Student: A tryptophan sits in a loop of the target, a LamG domain-containing protein from an Acidobacteriota bacterium, right beside the strands where a 64-residue minibinder is modelled.

The target sequence, possibly just one domain, is: MIGGIQNQQGWQTCGGCGNQGGTGQGPDYGMGQGLSNPSLSGHAADFWANGGPAYTGGYYFIEQPTLPNPLTYLRYEFDMYIPAQYANAPQAIEFECQQTVNGDTYNFAWQADYATNGWRVFNYTTKNWEATGIPLQQFAPDTWHHIVAIYHTAGTQAIHDSLIVDGQVFNANISHPATHTGTGLEFTNGFQLDLNSASTPYHVYVDNMQVTVAD

The starting binder is: MRFRVIPIDFLEDINDSIFDVWKEDGEWKYEVVREPSEDYEIVDVEVEEIGENEFKVTYTIERR

A model of the two together, with the target as the first chain:
């Protein structure tokens, strides 16, 4: 068994850039792809975390093309499956997008936080997770769930419009300022698994991931 | 309004394809910007409107 990210079609880990005990390059964290079971498409991803210090996580990201202007529409969606044996293993499951354009970085990050049973958004200026008041309804295990996040930019602000879980819409309308953290034209799509107090190993399977944008 | 769609496929021999969709005269149109790979091509794209600015996009690929 080989841990970490290898031969994953442009998926990477950020060794040392935000990892508190896992890089995705060692036996503690990794991902697989091309999985036929569990899968909806016949080729799902397997994101996994296997040990490490409590509350650390594995971060997985891919760089994507984007449009040349700040996005007026951004839809980020995927299907997610958690086996019953791991139903209570996560401390949190996170997903994020970032667009760097015209000297600004627009940041978008949701967290399904099992510790508080709530959905949180990350504020990249304050470096804190903010409770949204949206309850985390535990995902039925051994079943696929569809997750959609809707975002946009407005001037210097990144807006978390809404979260849609299995067709149920939760409005957020949370505004955070862009950061001035880069140059050029970039888009990054990220996923993160966080370990609980016992560092319980787990897998999360993902399928049909898709980004839809307009500027 | 023109939307760019970027599927993120987990099949090793398919790269991230890119296509655009837009509605013209009441009909959804599409244009392939980047094919999935040298060995696969997009042969169809369907758009189903679910609500205001909410739609489901499905696409079909075939081995060349």
């Amino acid at each position: 068994m080989i841990g970490g990210i290898q031969n994953q079609q442009g998926w990477q880990t950020c060794g040392g850039c935000g990892n508190q005990g896992g890089t995705g390059q060692g036996p503690d964290y990794g991902m697989g792809q091309g999985l036929s079971n569990p899968s909806l498409s016949g080729h799902a991803a397997d994101f996994w975390a296997n040990g490490g210090p409590a509350y650390t996580g594995g971060y997985y990201f891919i760089e994507q093309p984007t449009l040349p202007n700040p996005l007026t529409y951004l839809r980020y969606e995927f299907d997610m499956y958690i086996p019953a044996q791991y139903a209570n293993a996560p401390q949190a499951i996170e997903f994020e997008c970032q667009q760097t354009v015209n000297g600004d970085t627009y940041n978008f990050a949701w967290q399904a936080d099992y510790a508080t049973n709530g959905w949180r958004v990350f504020n990249y200026t304050t470096k804190n997770w903010e409770a949204t008041g949206i309850p985390l309804q535990q995902f039925a295990p051994d079943t696929w769930h569809h997750i959609v996040a809707i975002y946009h930019t407005a001037g210097t602000q990144a807006i978390h419009d809404s979260l849609i879980v299995d067709g149920q819409v939760f409005n957020a309308n949370i505004s955070h300022p862009a950061t001035h953290t880069g140059t050029g034209l970039e888009f990054t799509n990220g996923f993160q698994l966080d370990l609980n107090s016992a560092s319980t190993p787990y897998h999360v399977y993902v399928d049909n991931m898709q980004v839809t944008v307009a500027d | 309004m023109r939307f760019r769609v970027i599927p993120i496929d987990f099949l090793e021999d398919i790269n991230d394809s890119i296509f655009d969709v837009w509605k013209e005269d009441g009909e959804w149109k599409y244009e392939v910007v980047r094919e999935p790979s040298e060995d696969y091509e997009i042969v169809d794209v369907e758009v189903e409107e679910i609500g205001e600015n909410e739609f489901k996009v499905t696409y079909t690929i075939e081995r060349r």

How does the binder meet that tryptophan?

Tutor: It is the target's Trp11, touched by binder Ile8 and Phe10. The binder's first strand runs alongside target residues 209 to 214, joined by backbone hydrogen bonds. Every structure and outcome here is a prediction, with no affinity measurements behind it.

Student: The first variant combines I6T and F10V. Binder Ile6 makes a backbone hydrogen bond with target Val211. Phe10 makes one with target Gly34 and nestles among Trp11, Ala44, Ala45, Val206 and Met209. What happens?

Tutor: Predicted binding is much weaker, and the binder has no reliable placement. Valine may be too small for that hydrophobic pocket, but the two changes cannot be separated.

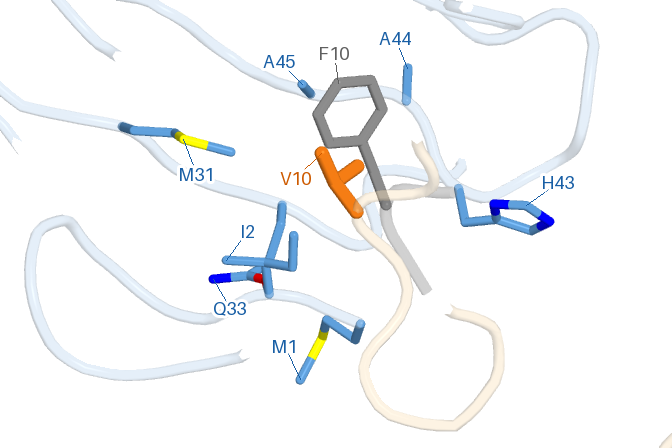
F10V near target Gln33, His43, Ala44 and Ala45, with the old side chain gray, the new one orange and target residues blue. Here and below, any dashes link polar atoms that lie close in one sampled model; a bond that most other predictions lack is treated as absent in the text.

Student: What about F3T? Binder Phe3 lies against target Tyr73, Thr212 and Ala214.

Tutor: That is predicted to diminish binding greatly, again leaving the placement uncertain. A small, polar threonine probably cannot cover the surface that the ring does.

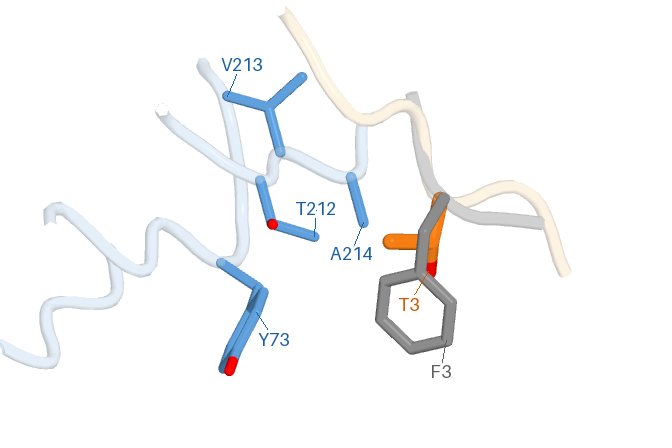
F3T with target Tyr73, Thr212, Val213 and Ala214.

Student: And R4L? Binder Arg4 touches target Leu67 and Val213, and pairs with the backbone of Val213.

Tutor: Predicted binding is reduced. Leucine keeps both interactions with Val213 but loses Leu67, perhaps for lack of reach. Binder Met1 also leaves target Ala214, and binder Glu12 loses its hydrogen bond to target Gln9.

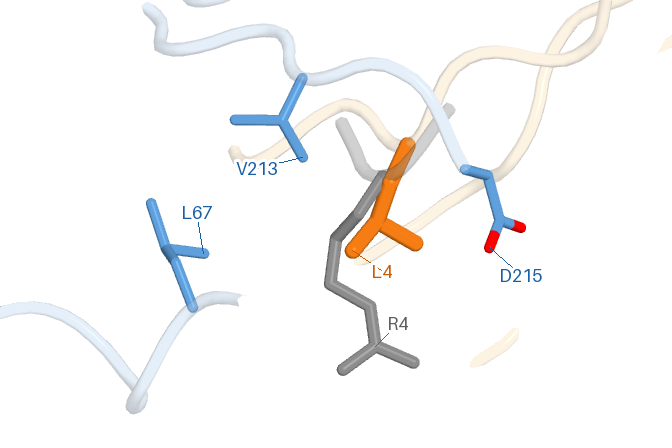
R4L with target Leu67, Val213 and Asp215.

Student: E12P changes that same Glu12, whose backbone bonds to target Gln9 in the starting design. How does it fare?

Tutor: Predicted binding is essentially unchanged. Proline rests against target Gln33 and Gly34 instead, which may offset the lost bond. The starting design remains the best so far.

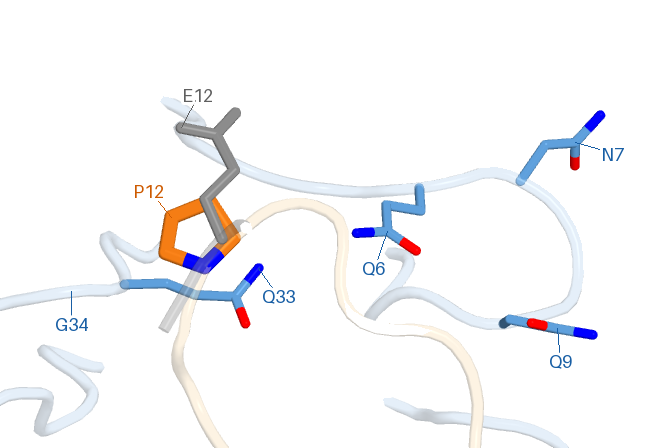
E12P with target Gln9, Gln33 and Gly34.

Student: Suppose F10L alone replaces the binder's ring in the pocket by target Trp11.

Tutor: It is predicted to weaken binding sharply, and no dependable bound arrangement emerges. Leucine is hydrophobic too, so the pocket seems to need the size or flat shape of the ring.

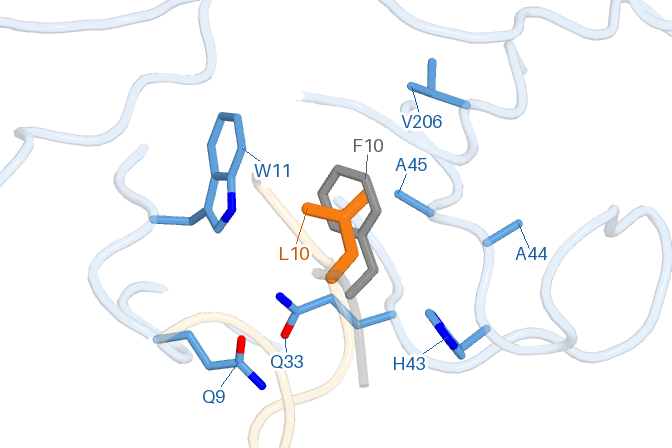
F10L with target Trp11, Ala44, Ala45 and Val206.

Student: How about F3I with I8G? Binder Phe3 covers the patch by target Tyr73. Ile8 touches target Trp11, Gln64, Asn189 and Met209, and pairs with the backbone of Met209.

Tutor: Predicted binding is far weaker. Ile3 only grazes target residues 212 to 214, while Gly8 keeps just the backbone bond. Binder Leu11, Glu12 and Ile14 lose their bonds to target Gln9, though Leu11 gains one to Gln33. Lost hydrophobic contact is the likely cause, at either changed position or both.

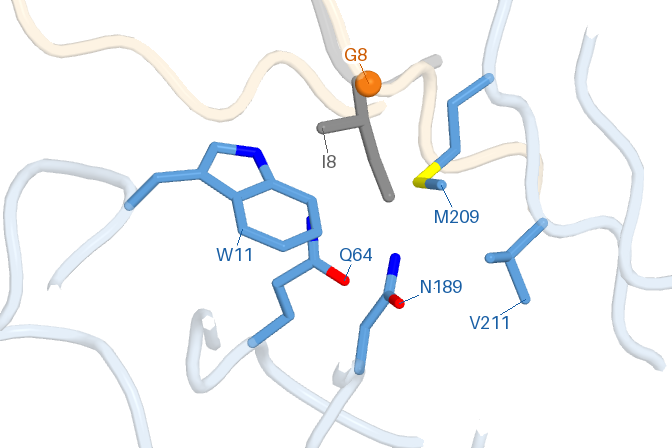
I8G with target Trp11, Gln64, Asn189 and Met209.

Student: Now pair V5I with F10L. Binder Val5 leans on target Gln210, and Phe10 occupies its pocket.

Tutor: Predicted binding is greatly reduced, with no trustworthy position for the binder. F10L does this alone, so we learn little about V5I beyond its failure to compensate.

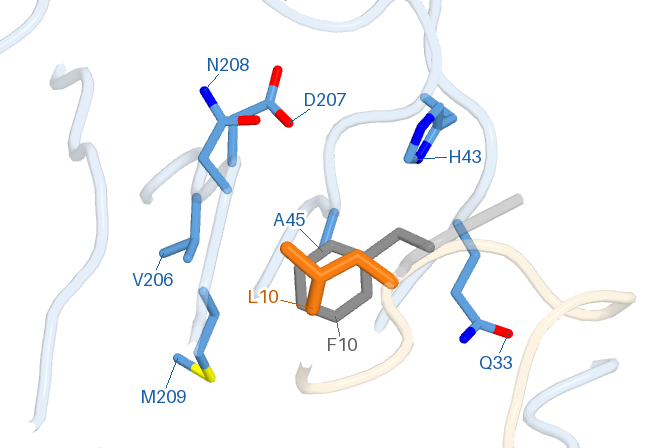
F10L with target Ala45, Val206, Asp207 and Met209.

Student: What of I14R with D16T? The backbone of binder Ile14 bonds to target Gln9, and Asp16 hydrogen-bonds to target Gln64.

Tutor: Together they are predicted to boost binding, and this becomes the best design so far. Arg14 only brushes target Gln9 and His43, Thr16 lightly meets Ile62 and Gln64, and binder Asp9 loses its bond to His43. These contacts do not explain the gain. Making an acidic loop less negative might help, but neither change can be credited alone.

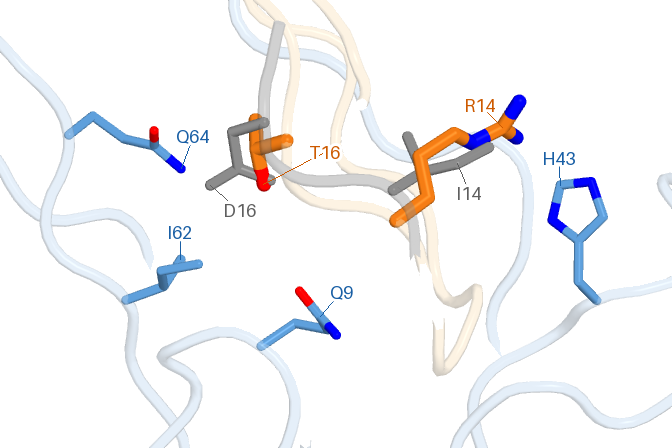
I14R and D16T with target Gln9, His43, Ile62 and Gln64.

Student: With both carried forward, what does R4F do? Binder Arg4 still lies by target Leu67 and Val213.

Tutor: It is predicted to diminish binding substantially. Phenylalanine keeps Leu67 and the backbone bond but gives up the close fit against Val213, and binder Met1 again leaves target Ala214. Leucine and phenylalanine each hold only part of what arginine touches, suggesting that its long, flexible chain or polar tip suits this spot.

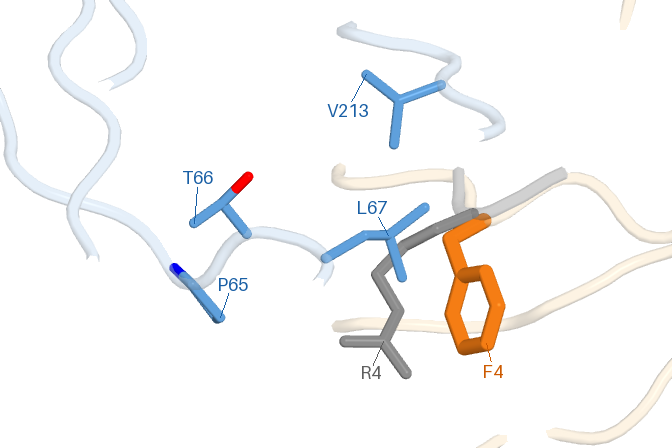
R4F with target Pro65, Thr66, Leu67 and Val213.

Student: And F10L in this newer design? Here binder Phe10 reaches target Met31, Gln33 and Phe47 as well as its earlier partners.

Tutor: Predicted binding is much weaker. Leucine touches target Trp11, Ala45, Val206 and Asp207 but misses several of the ring's partners, including Phe47 and Met209. A backbone bond to Gln33 replaces the one to Gly34, and binder Ile8 gains contact with target Asn189. The pocket is probably underfilled.

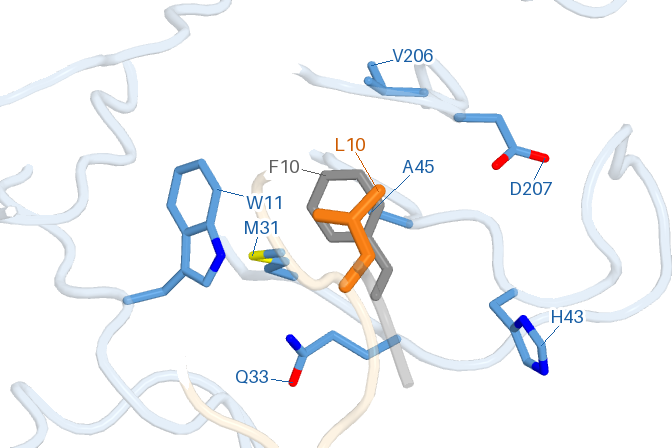
F10L with target Trp11, Gln33, Ala45, Val206 and Asp207.

Student: Binder Leu11 rests on target His43. What does L11I do?

Tutor: Predicted binding is improved, making this the best design so far. Isoleucine still rests on His43. Binder Glu12 trades its bond to target Gln9 for contact with Gln33, binder Arg34 bonds to target Gln64, and binder Asn53 settles against target Tyr73. Branching nearer the backbone may steady the loop while keeping a hydrophobic face on the histidine.

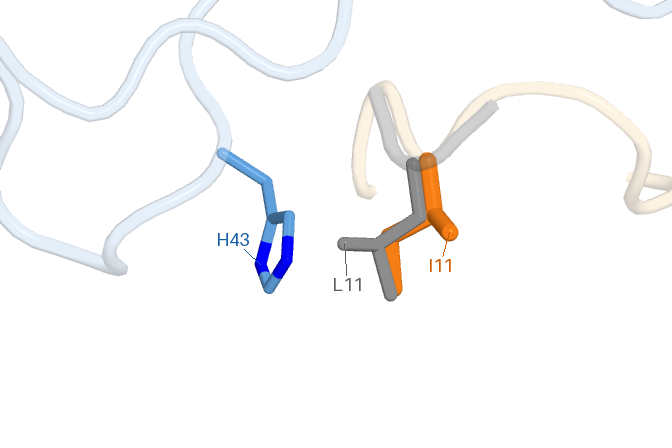
L11I with target His43.

Student: Keeping Ile11, consider F10N. Binder Phe10 still sits among target Trp11, Val206, Met209 and their neighbours.

Tutor: That is predicted to weaken binding severely. Asparagine merely skims target Trp11 and Gln33, and the binder shifts. Its Ile6, Glu12 and Asn53 lose their snug contacts with target Val211, Gln33 and Tyr73, respectively. A small polar amide presumably suits this greasy pocket poorly.

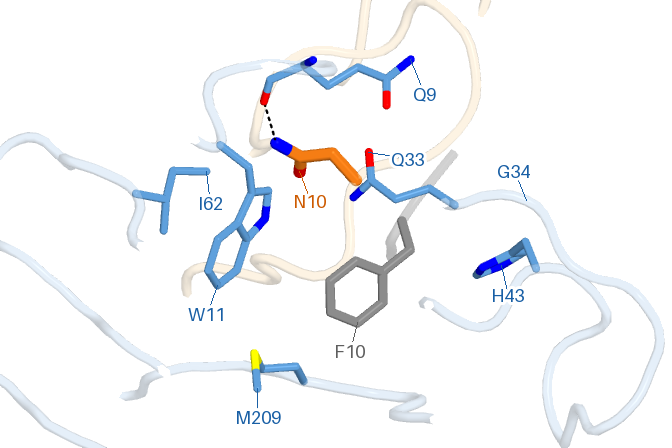
F10N with target Trp11, Gln33, Gly34 and Met209.

Student: What about D13Q with E52R? Binder Asp13 has only glancing contact with target Gln9, as does Glu52 with target Tyr73.

Tutor: Predicted binding stays about the same, and the changes are not kept. Gln13 brushes target Gln8, Arg52 brushes Tyr73, and binder Ile11 gains a backbone bond to target Gln9. Both positions seem peripheral, and removing negative charge brings no clear benefit here.

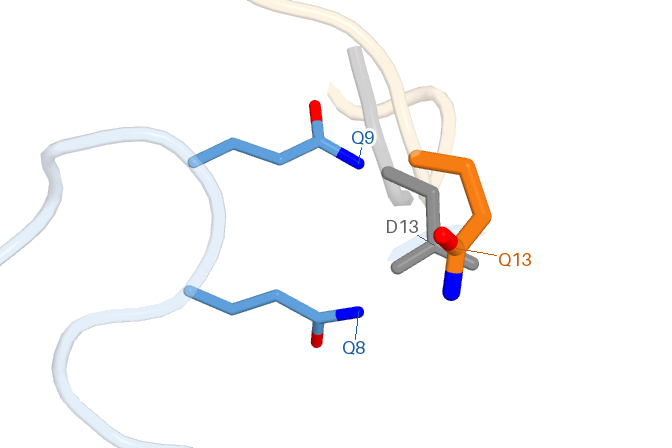
D13Q with target Gln8 and Gln9.

Student: And R2F with D9M? Binder Arg2 hardly reaches target Val213 and Ala214, and Asp9 now has no lasting target contact.

Tutor: The pair is predicted to diminish binding greatly. Phe2 is similarly distant, and Met9 just grazes target Gln33. Binder Ile8 gains contacts with target Ile62, Gln64 and Asn189, but binder Ile6 loses its fit against target Val211, Glu12 leaves Gln33, and Arg34 loses its bond to Gln64. The changed residues' own contacts do not explain such a drop, and either change could be responsible.

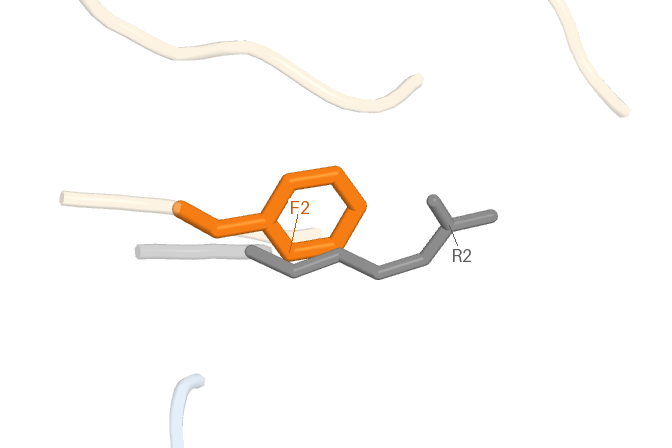
R2F, with no target residue near enough to be drawn.

Student: What happens with I11E, where binder Ile11 lies on target His43?

Tutor: Predicted binding is far weaker. Glutamate still touches His43, and binder Asp9 and Ile8 gain contacts with target His43 and Asn189, respectively. However, binder Arg4, Arg34 and Asn53 lose contacts with target Leu67, Gln64 and Tyr73. Leucine, isoleucine and glutamate all reach the histidine, so contact alone is not enough. The position probably prefers a hydrophobic side chain to another charge in an acidic loop.

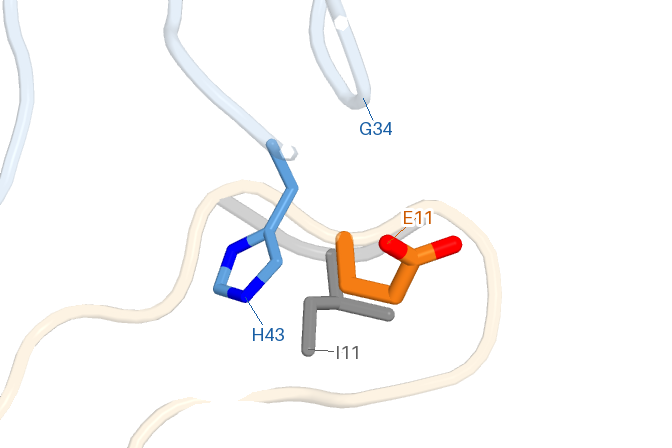
I11E with target Gly34 and His43.

Student: Which design is best overall?

Tutor: The one carrying L11I, I14R and D16T. Its predicted binding is much stronger than that of the starting design, and its interface is modelled with confidence.

Its sequence is: MRFRVIPIDFIEDRNTSIFDVWKEDGEWKYEVVREPSEDYEIVDVEVEEIGENEFKVTYTIERR

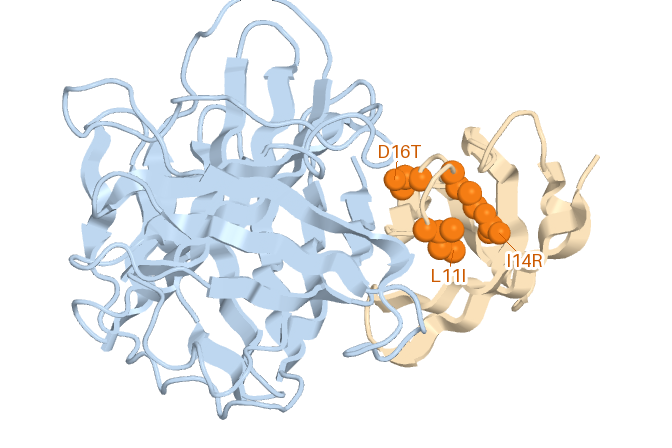
The whole final complex, with the target pale blue, the binder pale orange and side chains that differ from the start as orange spheres.

Student: So what does this target want from a binder?

Tutor: The predictions favor a strand whose residues 4, 6 and 8 pair with the backbones of target Val213, Val211 and Met209, with an aromatic anchor at each end. Binder Phe3 covers target Tyr73, Thr212 and Ala214, while Phe10 fills the pocket by Trp11, Val206 and Met209. Between them, binder Ile6 and Ile8 supply hydrophobic contact, though neither is changed alone.

They also favor arginine at binder position 4, which in the final model hydrogen-bonds to the backbone of target Pro65, isoleucine at 11 against target His43, and Arg14 with Thr16 as a pair. Positions 12, 13 and 52 appear tolerant of the changes tried.

They disfavor smaller or polar replacements for the two anchors, leucine or phenylalanine at 4, glutamate at 11, and the combination of Phe2 and Met9, even though those two positions make little contact with the target.